User: What surface of the target does this antibody Fv cover? The target is a phage protein.

Target sequence: MLAEQAKRLARINRAALLKSKKKTYKYVKKRIVSSVEIGGSFVQFNRDEISYEAIKAIYKEGYTLQLSNEYGTTILTVIWE

Starting heavy and light chains: VH: EVQLQQSGPELVKPGASVKMSCKASGYNSGNQEMHWVKQKPGQGLEWIGYIILDFGIGKYNEKFKGKATLTSDKSSSTAYMELSSLTSEDSAVYYCARDNNLEYWGQGTLVTVSA VL: DIVMTQSPATLSVTPGDRVSLSCRASQSIKNKVHWYRQKSHESPRLLIKYGDILASGIPSRFSGSGSGSDFTLSINSVEPEDVGVYYCQNKNWNLLTFGSGTKLEIK

The two are predicted to dock like this:
């Protein structure tokens, strides 16, 4: 294996590992549904636990997204009211 | 500590567009809301909307939909606002402010629309 | 839409005076009010958040009180550098609204 190939594969694998640690669109939608079932109008997440792709997908579905910083943690709020 | 540096003053003709910038430094999170606020000379503060720098997504005050377009560049930690179809009513100082409580403010960008 | 009504429009005082600035929301906003001061030719500066929490670096002569729809910013002993326009602000999920402002002047 050439050094340049090893460098590229390592970069791809590091990105995949980071992506696999984060919650996906399905998780966010499940939380939304659970909140709707009890009459809720928003859900909150630790921003760092949610994938970029999930955030973009939720936005495209018409949800309002807000960020706040609480005690050094970035909170993502997903809102449908 | 966060510092917000805005682009310089603009003198523009009616009907034109203008694009201004707000660069954040000293705080490296692109996850925070960047708000935009209008202040006409001698008048109060009016919220335009916000953008989340890392995602290029946000929310507008309905009054400014069609007038203002908010964008961002994550790599430079910079938010942009473009104002279109300018009239004398758009002459104002425009501030950027960060975070969700508007704790940090830029110095303002003066836009003068002159026939 | 929530309207934030400030009074008085202008307040002229002597250094050392205790002053109170009023902000009324058109409906209950619990404690979701923030206060800013804007000195002439400067950007606004956050003073009080969530009705009564002093922002970082703000002198203790500033305080906030109230809840629901009626809020007050108090300055225990006005100093010359307190001259400026004071705004209250509310943010909900859909809209961020500033009050019309109270101008504080020194006689």
């Amino acid at each position: 294996m050439l050094a340049e190939q090893a460098k590229r594969l390592a970069r791809i694998n590091r990105a995949a590992l980071l992506k696999s640690k984060k919650k996906t669109y399905k998780y966010v939608k499940k939380r939304i549904v659970s909140s709707v079932e009890i009459g809720g109008s928003f859900v909150q997440f630790n921003r760092d636990e949610i994938s970029y792709e999930a955030i973009k997908a939720i936005y495209k579905e018409g949800y309002t997204l807000q960020l706040s910083n609480e005690y050094g943690t970035t909170i993502l709020t997903v809102i449908w009211e | 500590e966060v510092q917000l540096q805005q682009s310089g003053p603009e003198l523009v003709k009616p009907g034109a567009s203008v694009k201004m910038s707000c660069k954040a430094s000293g705080y490296n999170s692109g996850n925070q809301e960047m708000h935009w606020v209008k202040q006409k000379p001698g008048q109060g503060l009016e919220w335009i909307g916000y953008i989340i720098l890392d995602f290029g997504i946000g929310k507008y005050n309905e009054k400014f939909k069609g007038k203002a377009t908010l964008t961002s560049d994550k790599s430079s930690s910079t938010a942009y606002m473009e104002l279109s179809s300018l009239t004398s009513e758009d002459s104002a100082v425009y501030y950027c402010a960060r975070d969700n409580n508007l704790e940090y403010w830029g110095q303002g960008t003066l836009v003068t629309v002159s026939a | 839409d929530i309207v934030m009504t400030q009074s008085p429009a202008t307040l002229s005082v002597t250094p050392g005076d205790r002053v109170s600035l009023s902000c009324r929301a058109s409906q209950s906003i619990k404690n979701k009010v923030h206060w800013y001061r804007q000195k002439s030719h400067e950007s606004p500066r956050l003073l009080i958040k969530y009705g009564d929490i002093l922002a970082s670096g703000i002198p203790s002569r500033f305080s906030g009180s109230g809840s629901g729809s009626d809020f007050t910013l108090s300055i225990n002993s006005v100093e010359p550098e307190d001259v400026g326009v004071y705004y209250c602000q509310n943010k909900n999920w859909n809209l961020l609204t500033f009050g019309s402002g109270t101008k504080l002047e020194i006689k």

Advisor: It covers a helical face and the neighbouring strands. Heavy-chain CDR-H2 lies against target Arg47, Tyr52, Ile55, Lys56 and Tyr59. Heavy-chain Tyr50 and Glu33 hydrogen-bond to the strand backbone at target Leu65 and Leu67, while light-chain Trp93 rests on a patch around target Phe42 and Ile79. Numbering is sequential along each chain.

All structures and binding effects here are computed, not measured, and may be mistaken. Each trial is compared with the template, the best design so far.

User: The first trial changes heavy-chain Phe55 to Tyr and Gly58 to Ile. Phe55 packs against target Arg47, Tyr52 and Ile55, and Gly58 grazes target Tyr59. Would you expect a looser hold?

Advisor: No, the predicted hold is far tighter, and this becomes the template. Tyr55 packs against target Tyr52, Ile55 and Lys56, keeping its backbone hydrogen bond to Lys56. The backbone of Ile58 bonds to target Tyr59. The loop probably sits better on the helix, though neither mutation can be credited alone.

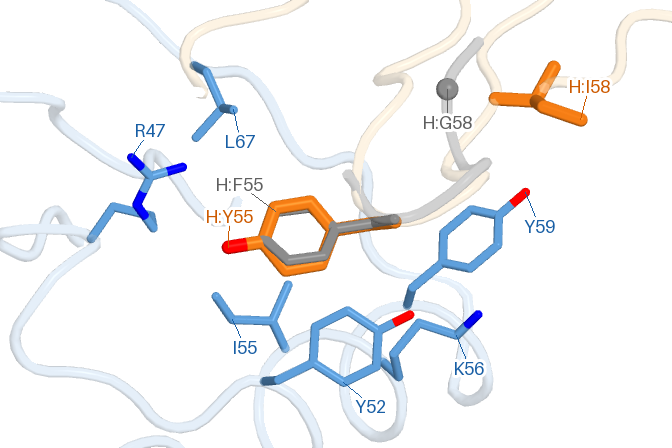
Heavy-chain Phe55 to Tyr and Gly58 to Ile near target Tyr52, Ile55, Lys56 and Tyr59, with old side chains gray, new ones orange and target residues blue. Here and below, any dashes link polar atoms that lie close in one sampled model; the text counts only contacts that most of the models share.

User: Heavy-chain Asp54 skims target Tyr52, and light-chain Trp93 covers target Phe42, Gln66, Thr77 and Ile79. Do Asp54 to Met and Trp93 to Asn weaken the hold?

Advisor: Yes, greatly, by prediction. No reliable pose emerges. A small polar Asn plausibly cannot cover that largely hydrophobic patch, but Met54 may contribute too.

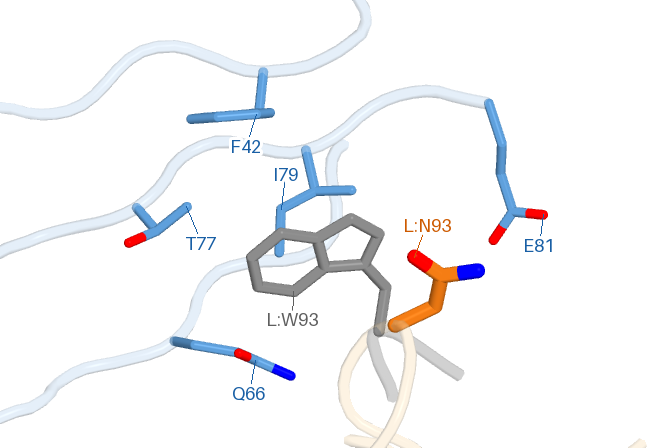
Light-chain Trp93 to Asn, overlaid on the template's pose, near target Phe42, Gln66 and Ile79.

User: Heavy-chain Asn31 lies against target Leu67, Ser68 and Asn69. Does Asn31 to Asp reduce binding?

Advisor: No, predicted binding holds, and the template stays. Asp31 only brushes target Arg47 and Leu67, so the old packing seems dispensable.

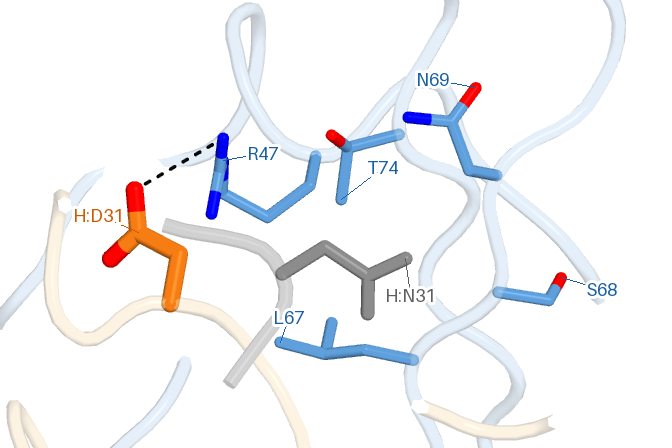
Heavy-chain Asn31 to Asp near target Arg47, Leu67, Ser68 and Asn69.

User: Heavy-chain Ile52 touches target Leu67. If I introduce Ile52 to Leu, does binding go down?

Advisor: No, it is expected to hold steady, so Ile stays. Leu52 reaches target Leu65 as well as Leu67, and heavy-chain Ile57 picks up target Ile55. Either aliphatic shape appears to suit these leucines.

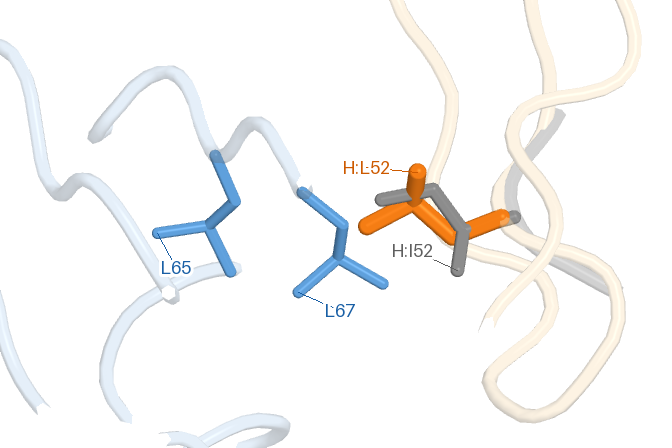
Heavy-chain Ile52 to Leu beside target Leu65 and Leu67.

User: Heavy-chain Tyr50 bonds to the backbone of target Leu65, and heavy-chain Asn100 rests on target Ser68. Is Tyr50 to Gly with Asn100 to Tyr an improvement?

Advisor: No, it is a large predicted regression, with no dependable pose. Gly removes the hydroxyl that bonds to the strand, and Tyr100 may crowd the site. Their effects cannot be separated here.

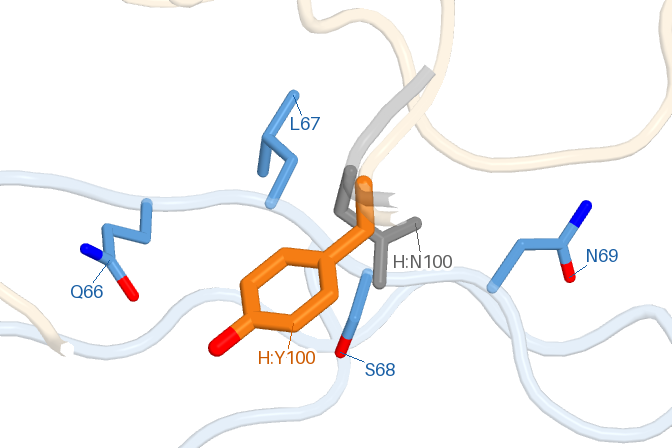
Heavy-chain Asn100 to Tyr, overlaid on the template's pose, near target Gln66, Leu67, Ser68 and Asn69.

User: Would binding be better or worse after heavy-chain Asp54 to Asn alone, given Asp's faint contact with target Tyr52?

Advisor: Worse, the prediction says, although Asn54 gains a backbone hydrogen bond to target Tyr52. Contacts don't explain this. The negative charge may matter near a face carrying target Arg47 and Lys56.

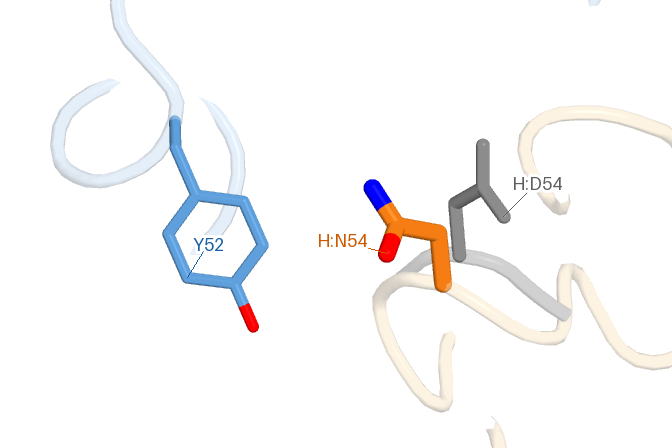
Heavy-chain Asp54 to Asn beside target Tyr52.

User: Heavy-chain Ile57 packs against target Tyr59 and Leu65, while light-chain Asn94 grazes target Thr64 and Glu81. Would you expect Ile57 to Leu with Asn94 to Asp to loosen the hold?

Advisor: Yes, the predicted hold loosens sharply, and the pose becomes uncertain. Leu branches differently and may fit poorly, or Asp94 may repel target Glu81.

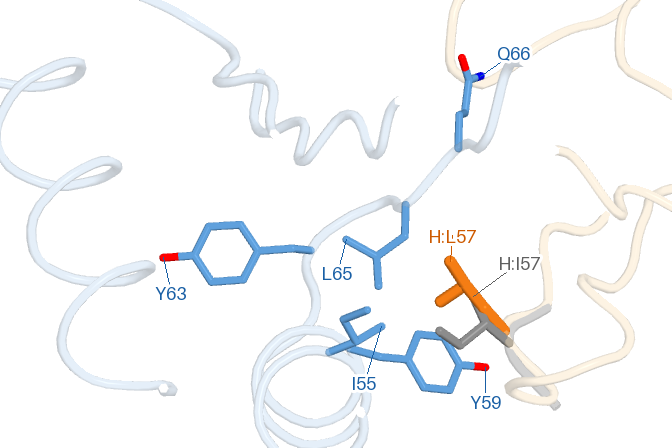
Heavy-chain Ile57 to Leu, overlaid on the template's pose, near target Ile55, Tyr59 and Leu65.

User: Take heavy-chain Asp54 to Ser, Gly56 to Ser and Ile57 to Phe, with light-chain Lys91 to Arg. Ile57 sits on target Tyr59 and Leu65, and the others skim target Tyr52, Tyr59 and Gln66, respectively. Is the hold reduced?

Advisor: Yes, the computed hold is weaker. Both serines stay marginal, Phe57 adds target Ile55 and Lys56, and Arg91 packs against target Gln66. However, heavy-chain Tyr55 loses its backbone bond to target Lys56. The bulky ring may displace the loop, and the charge at 54 is gone again.

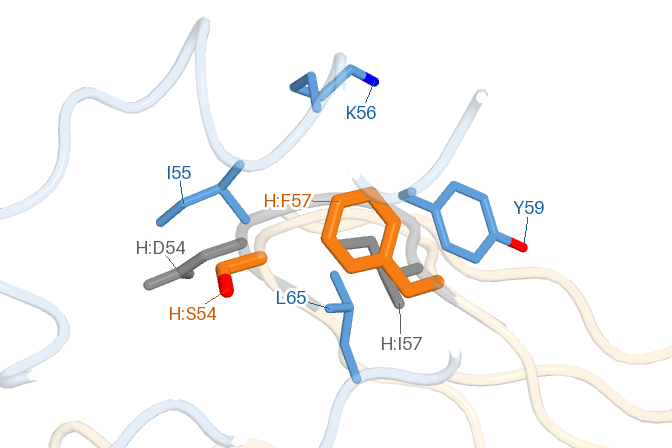
Heavy-chain Ile57 to Phe and Asp54 to Ser, with target Ile55, Lys56, Tyr59 and Leu65.

User: Next come heavy-chain Asn31 to Glu and Glu33 to Ala, with light-chain Asn92 to Leu and Trp93 to Phe. Asn31 and Glu33 both meet target Leu67, Asn92 brushes target Gln66, and Trp93 covers the target's Phe42 patch. Does this reduce binding?

Advisor: Yes, predicted binding falls steeply. Glu31 forms a salt bridge with target Arg47, but Ala33 and Leu92 make no lasting contact. Phe93 packs only against target Phe42, with a backbone bond to target Gln66. Heavy-chain Asn100 gains a bond to the backbone of target Leu67, yet the combined losses along the strands probably dominate.

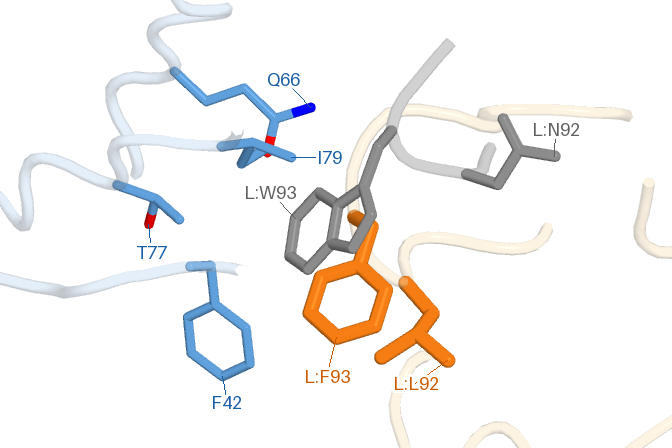
Light-chain Trp93 to Phe and Asn92 to Leu near target Phe42, Gln66, Thr77 and Ile79.

User: If I introduce just heavy-chain Tyr50 to Val, where Tyr bonds to the backbone of target Leu65, does binding go down?

Advisor: Yes, it drops heavily in the prediction, leaving no trustworthy pose. Like Gly, Val lacks both the reach and the hydroxyl, which suggests that Tyr50 anchors the binder to this strand.

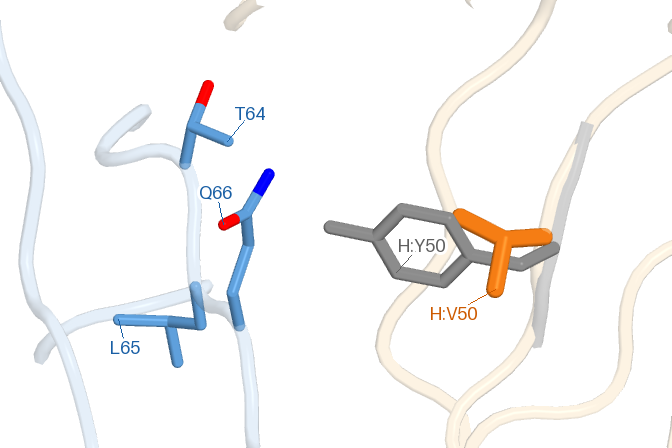
Heavy-chain Tyr50 to Val, overlaid on the template's pose, near target Thr64, Leu65 and Gln66.

User: Consider heavy-chain Glu33 to Ala, Asp54 to Glu and Gly56 to Asp, with light-chain Asn94 to Ala. Glu33 bonds to the backbone of target Leu67, and the rest lightly touch target Tyr52, Tyr59, Thr64 and Glu81. Is this an improvement?

Advisor: No, predicted binding is neither better nor worse, and the template stays. Ala33 loses contact, and the other new residues only skim the target. Heavy-chain Tyr50 gains packing against target Gln66 while light-chain Trp93 loses it. Glu33 may be dispensable, or the other mutations may offset its loss.

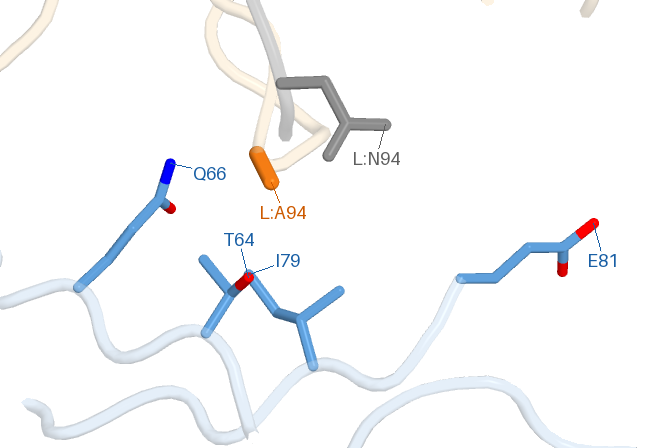
Light-chain Asn94 to Ala near target Thr64, Gln66, Ile79 and Glu81.

User: Heavy-chain Asn31 lies along target Leu67, Ser68 and Asn69, and light-chain Trp93 covers the target's Phe42 patch. Is binding better or worse after Asn31 to Asp and Trp93 to Gly?

Advisor: Worse, as modelled. Asp31 grazes target Leu67, and Gly93 offers only a backbone bond to target Gln66. Since Asp31 alone is neutral, the missing ring is the likely cause.

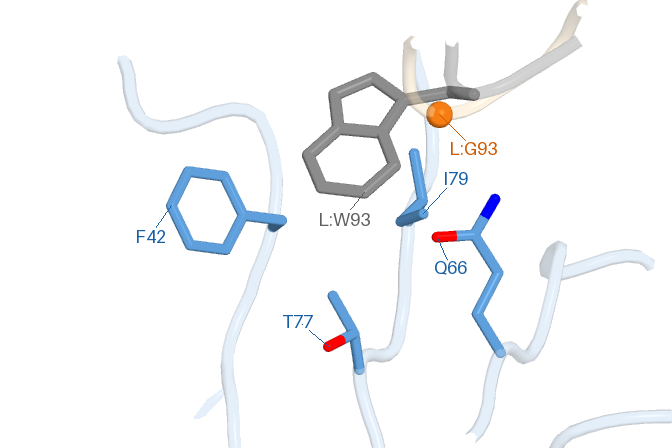
Light-chain Trp93 to Gly beside target Phe42, Gln66, Thr77 and Ile79.

User: Now combine heavy-chain Asn31 to Glu, Asp54 to Glu and Gly56 to Asp with light-chain Trp93 to Phe. The old residues meet the target around Leu67, Tyr52, Tyr59 and Phe42, respectively. Would you expect the hold to loosen?

Advisor: No, it is predicted to tighten, and all four mutations enter the template. Glu31 forms a salt bridge with target Arg47, to which heavy-chain Tyr55 also hydrogen-bonds. Glu54 packs against target Tyr52 and bonds to it through its own backbone, while Asp56 skims target Lys56 and Tyr59. Phe93 covers target Phe42, Thr77, Ile79 and Glu81. Added negative charge plausibly suits the basic residues, but each mutation has also appeared in a variant that brings no gain, so context seems to matter.

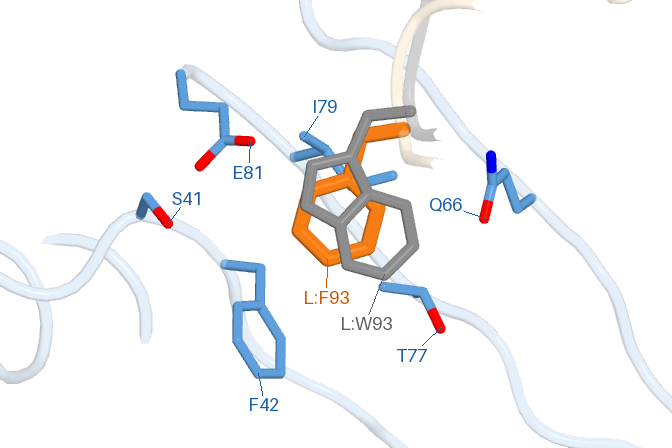
Light-chain Trp93 to Phe beside target Phe42, Thr77, Ile79 and Glu81.

User: Heavy-chain Gln32 has no stable contact with the target. Does Gln32 to Ala weaken the hold?

Advisor: No, the predicted hold becomes firmer, and Ala32 joins the template. It makes no stable contact either, so any benefit is presumably indirect, perhaps through the shape of CDR-H1.

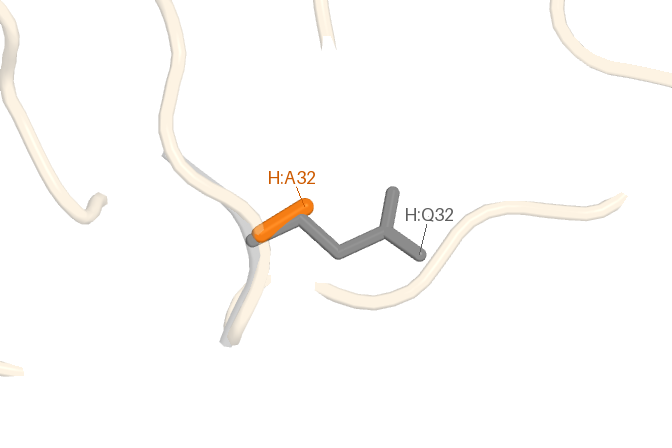
Heavy-chain Gln32 to Ala, with no target residue close enough to be drawn.

User: Take heavy-chain Ile52 to Leu, Ile57 to Trp and Asn100 to His, with light-chain Lys91 to Thr. The old residues touch target Leu67, Tyr59 with Leu65, Ser68 and, faintly, Gln66. Does this reduce binding?

Advisor: Yes, severely, according to the prediction. Leu52, Trp57 and His100 add target Leu65, Thr64 and Gln66, respectively, while Thr91 loses contact. Despite new light-chain contacts elsewhere, heavy-chain Glu54, Tyr55 and Ile58 all lose their backbone bonds to the helix. Trp57 may pry the loop away, though it is not tested alone.

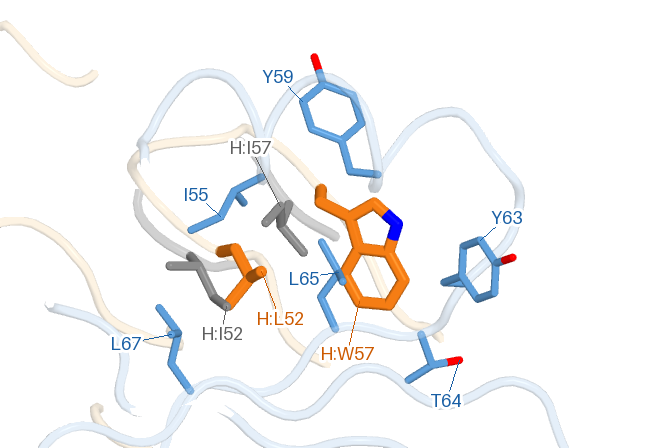
Heavy-chain Ile57 to Trp and Ile52 to Leu near target Ile55, Tyr59, Leu65 and Leu67.

User: If I introduce only heavy-chain Ile57 to Leu, where Ile packs against target Tyr59 and Leu65, does binding go down?

Advisor: Yes, the predicted drop is large. Leu57 touches the same residues, but heavy-chain Glu54 loses its backbone bond to target Tyr52. Ile's branching near the backbone may set the loop's shape, which would also fit the Phe and Trp variants.

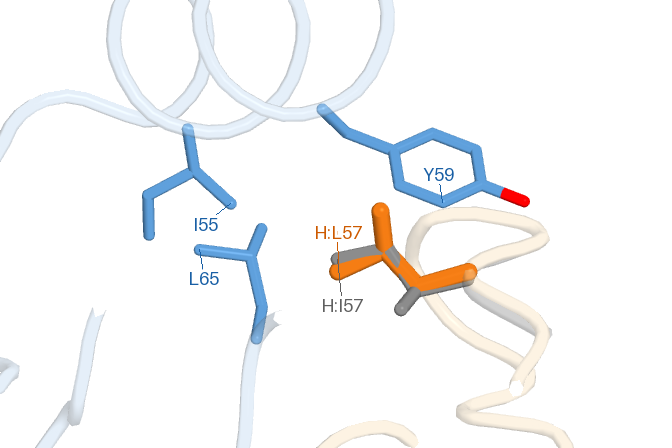
Heavy-chain Ile57 to Leu beside target Ile55, Tyr59 and Leu65.

User: Heavy-chain Tyr55 lies on target Tyr52, Ile55 and Lys56, and the backbone of light-chain Asn92 now bonds to target Gln66. Is Tyr55 to Glu with Asn92 to Tyr an improvement?

Advisor: No, it is a major predicted regression. Glu55 retains only target Tyr52, Tyr92 loses contact, and heavy-chain Glu54 loses its backbone bond. New contacts, including a salt bridge from light-chain Lys32 to target Glu70, do not compensate. Charge probably cannot replace a ring on this helix, though Tyr92 may share responsibility.

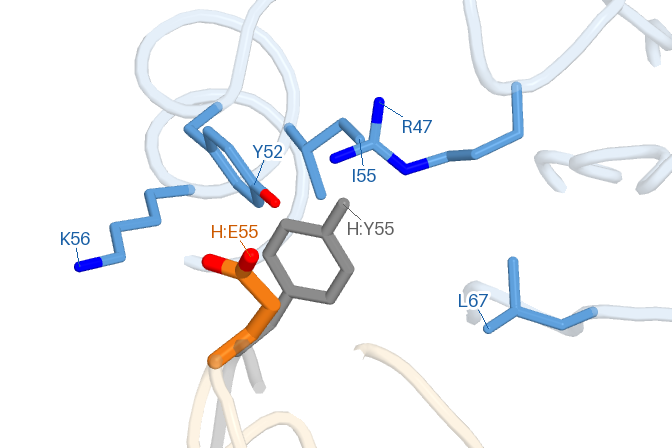
Heavy-chain Tyr55 to Glu near target Arg47, Tyr52, Ile55 and Lys56.

User: Heavy-chain Met34 makes no lasting target contact. Would binding be better or worse after Met34 to Leu?

Advisor: Neither, it is predicted to be similar, so Met stays. Leu34 also stays off the target, and small light-chain contact gains at target Gln66, Glu70 and Thr77 bring no evident benefit.

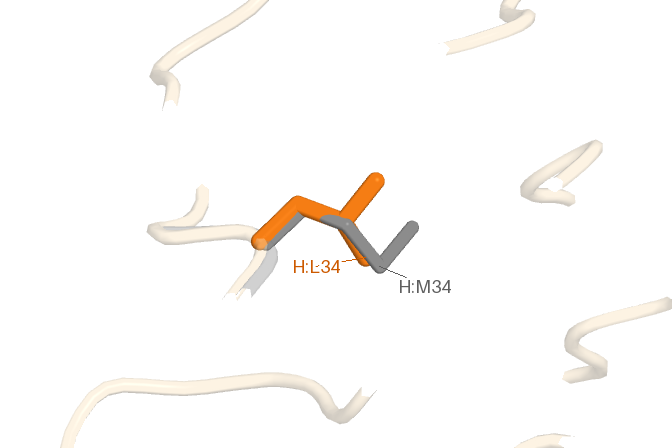
Heavy-chain Met34 to Leu, with no target residue close enough to be drawn.

User: Which design comes out best overall?

Advisor: The template carrying heavy-chain Glu31, Ala32, Glu54, Tyr55, Asp56 and Ile58, with light-chain Phe93. It is predicted to bind far better than the start, and its modelled interface is confident.

Final sequences: VH: EVQLQQSGPELVKPGASVKMSCKASGYNSGEAEMHWVKQKPGQGLEWIGYIILEYDIIKYNEKFKGKATLTSDKSSSTAYMELSSLTSEDSAVYYCARDNNLEYWGQGTLVTVSA VL: DIVMTQSPATLSVTPGDRVSLSCRASQSIKNKVHWYRQKSHESPRLLIKYGDILASGIPSRFSGSGSGSDFTLSINSVEPEDVGVYYCQNKNFNLLTFGSGTKLEIK

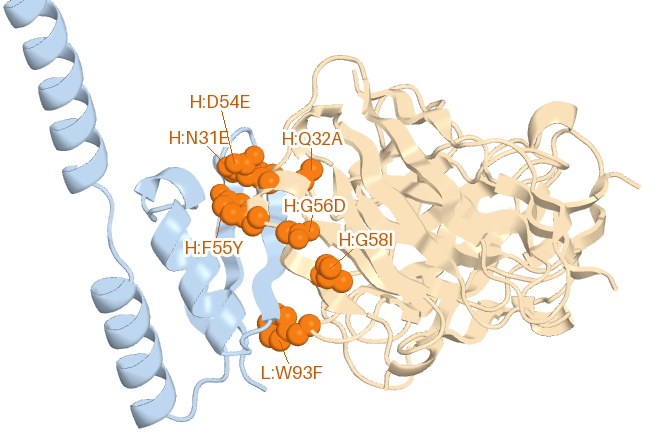
The whole final complex, with the target pale blue, the binder pale orange and side chains that differ from the start as orange spheres.

User: What does this target want from a binder?

Advisor: The predictions favor heavy-chain Tyr50 bonding to the backbone of target Leu65, and heavy-chain Ile57 fitted against target Tyr59 and Leu65. They favor aromatic rings at heavy-chain 55, on the helix, and light-chain 93, over target Phe42 and Ile79. Heavy-chain 52 accepts Ile or Leu against target Leu67.

Around that core, they favor an acid at heavy-chain 54 and Ala at 32. Heavy-chain Glu31, paired with target Arg47, along with Asp56 and Ile58, has support only in combination.

They disfavor shortening heavy-chain Tyr50, replacing Ile57 even with Leu, neutralizing position 54, or removing either ring. Extra contacts offer little predicted benefit when CDR-H2 loses its backbone hydrogen bonds to the helix.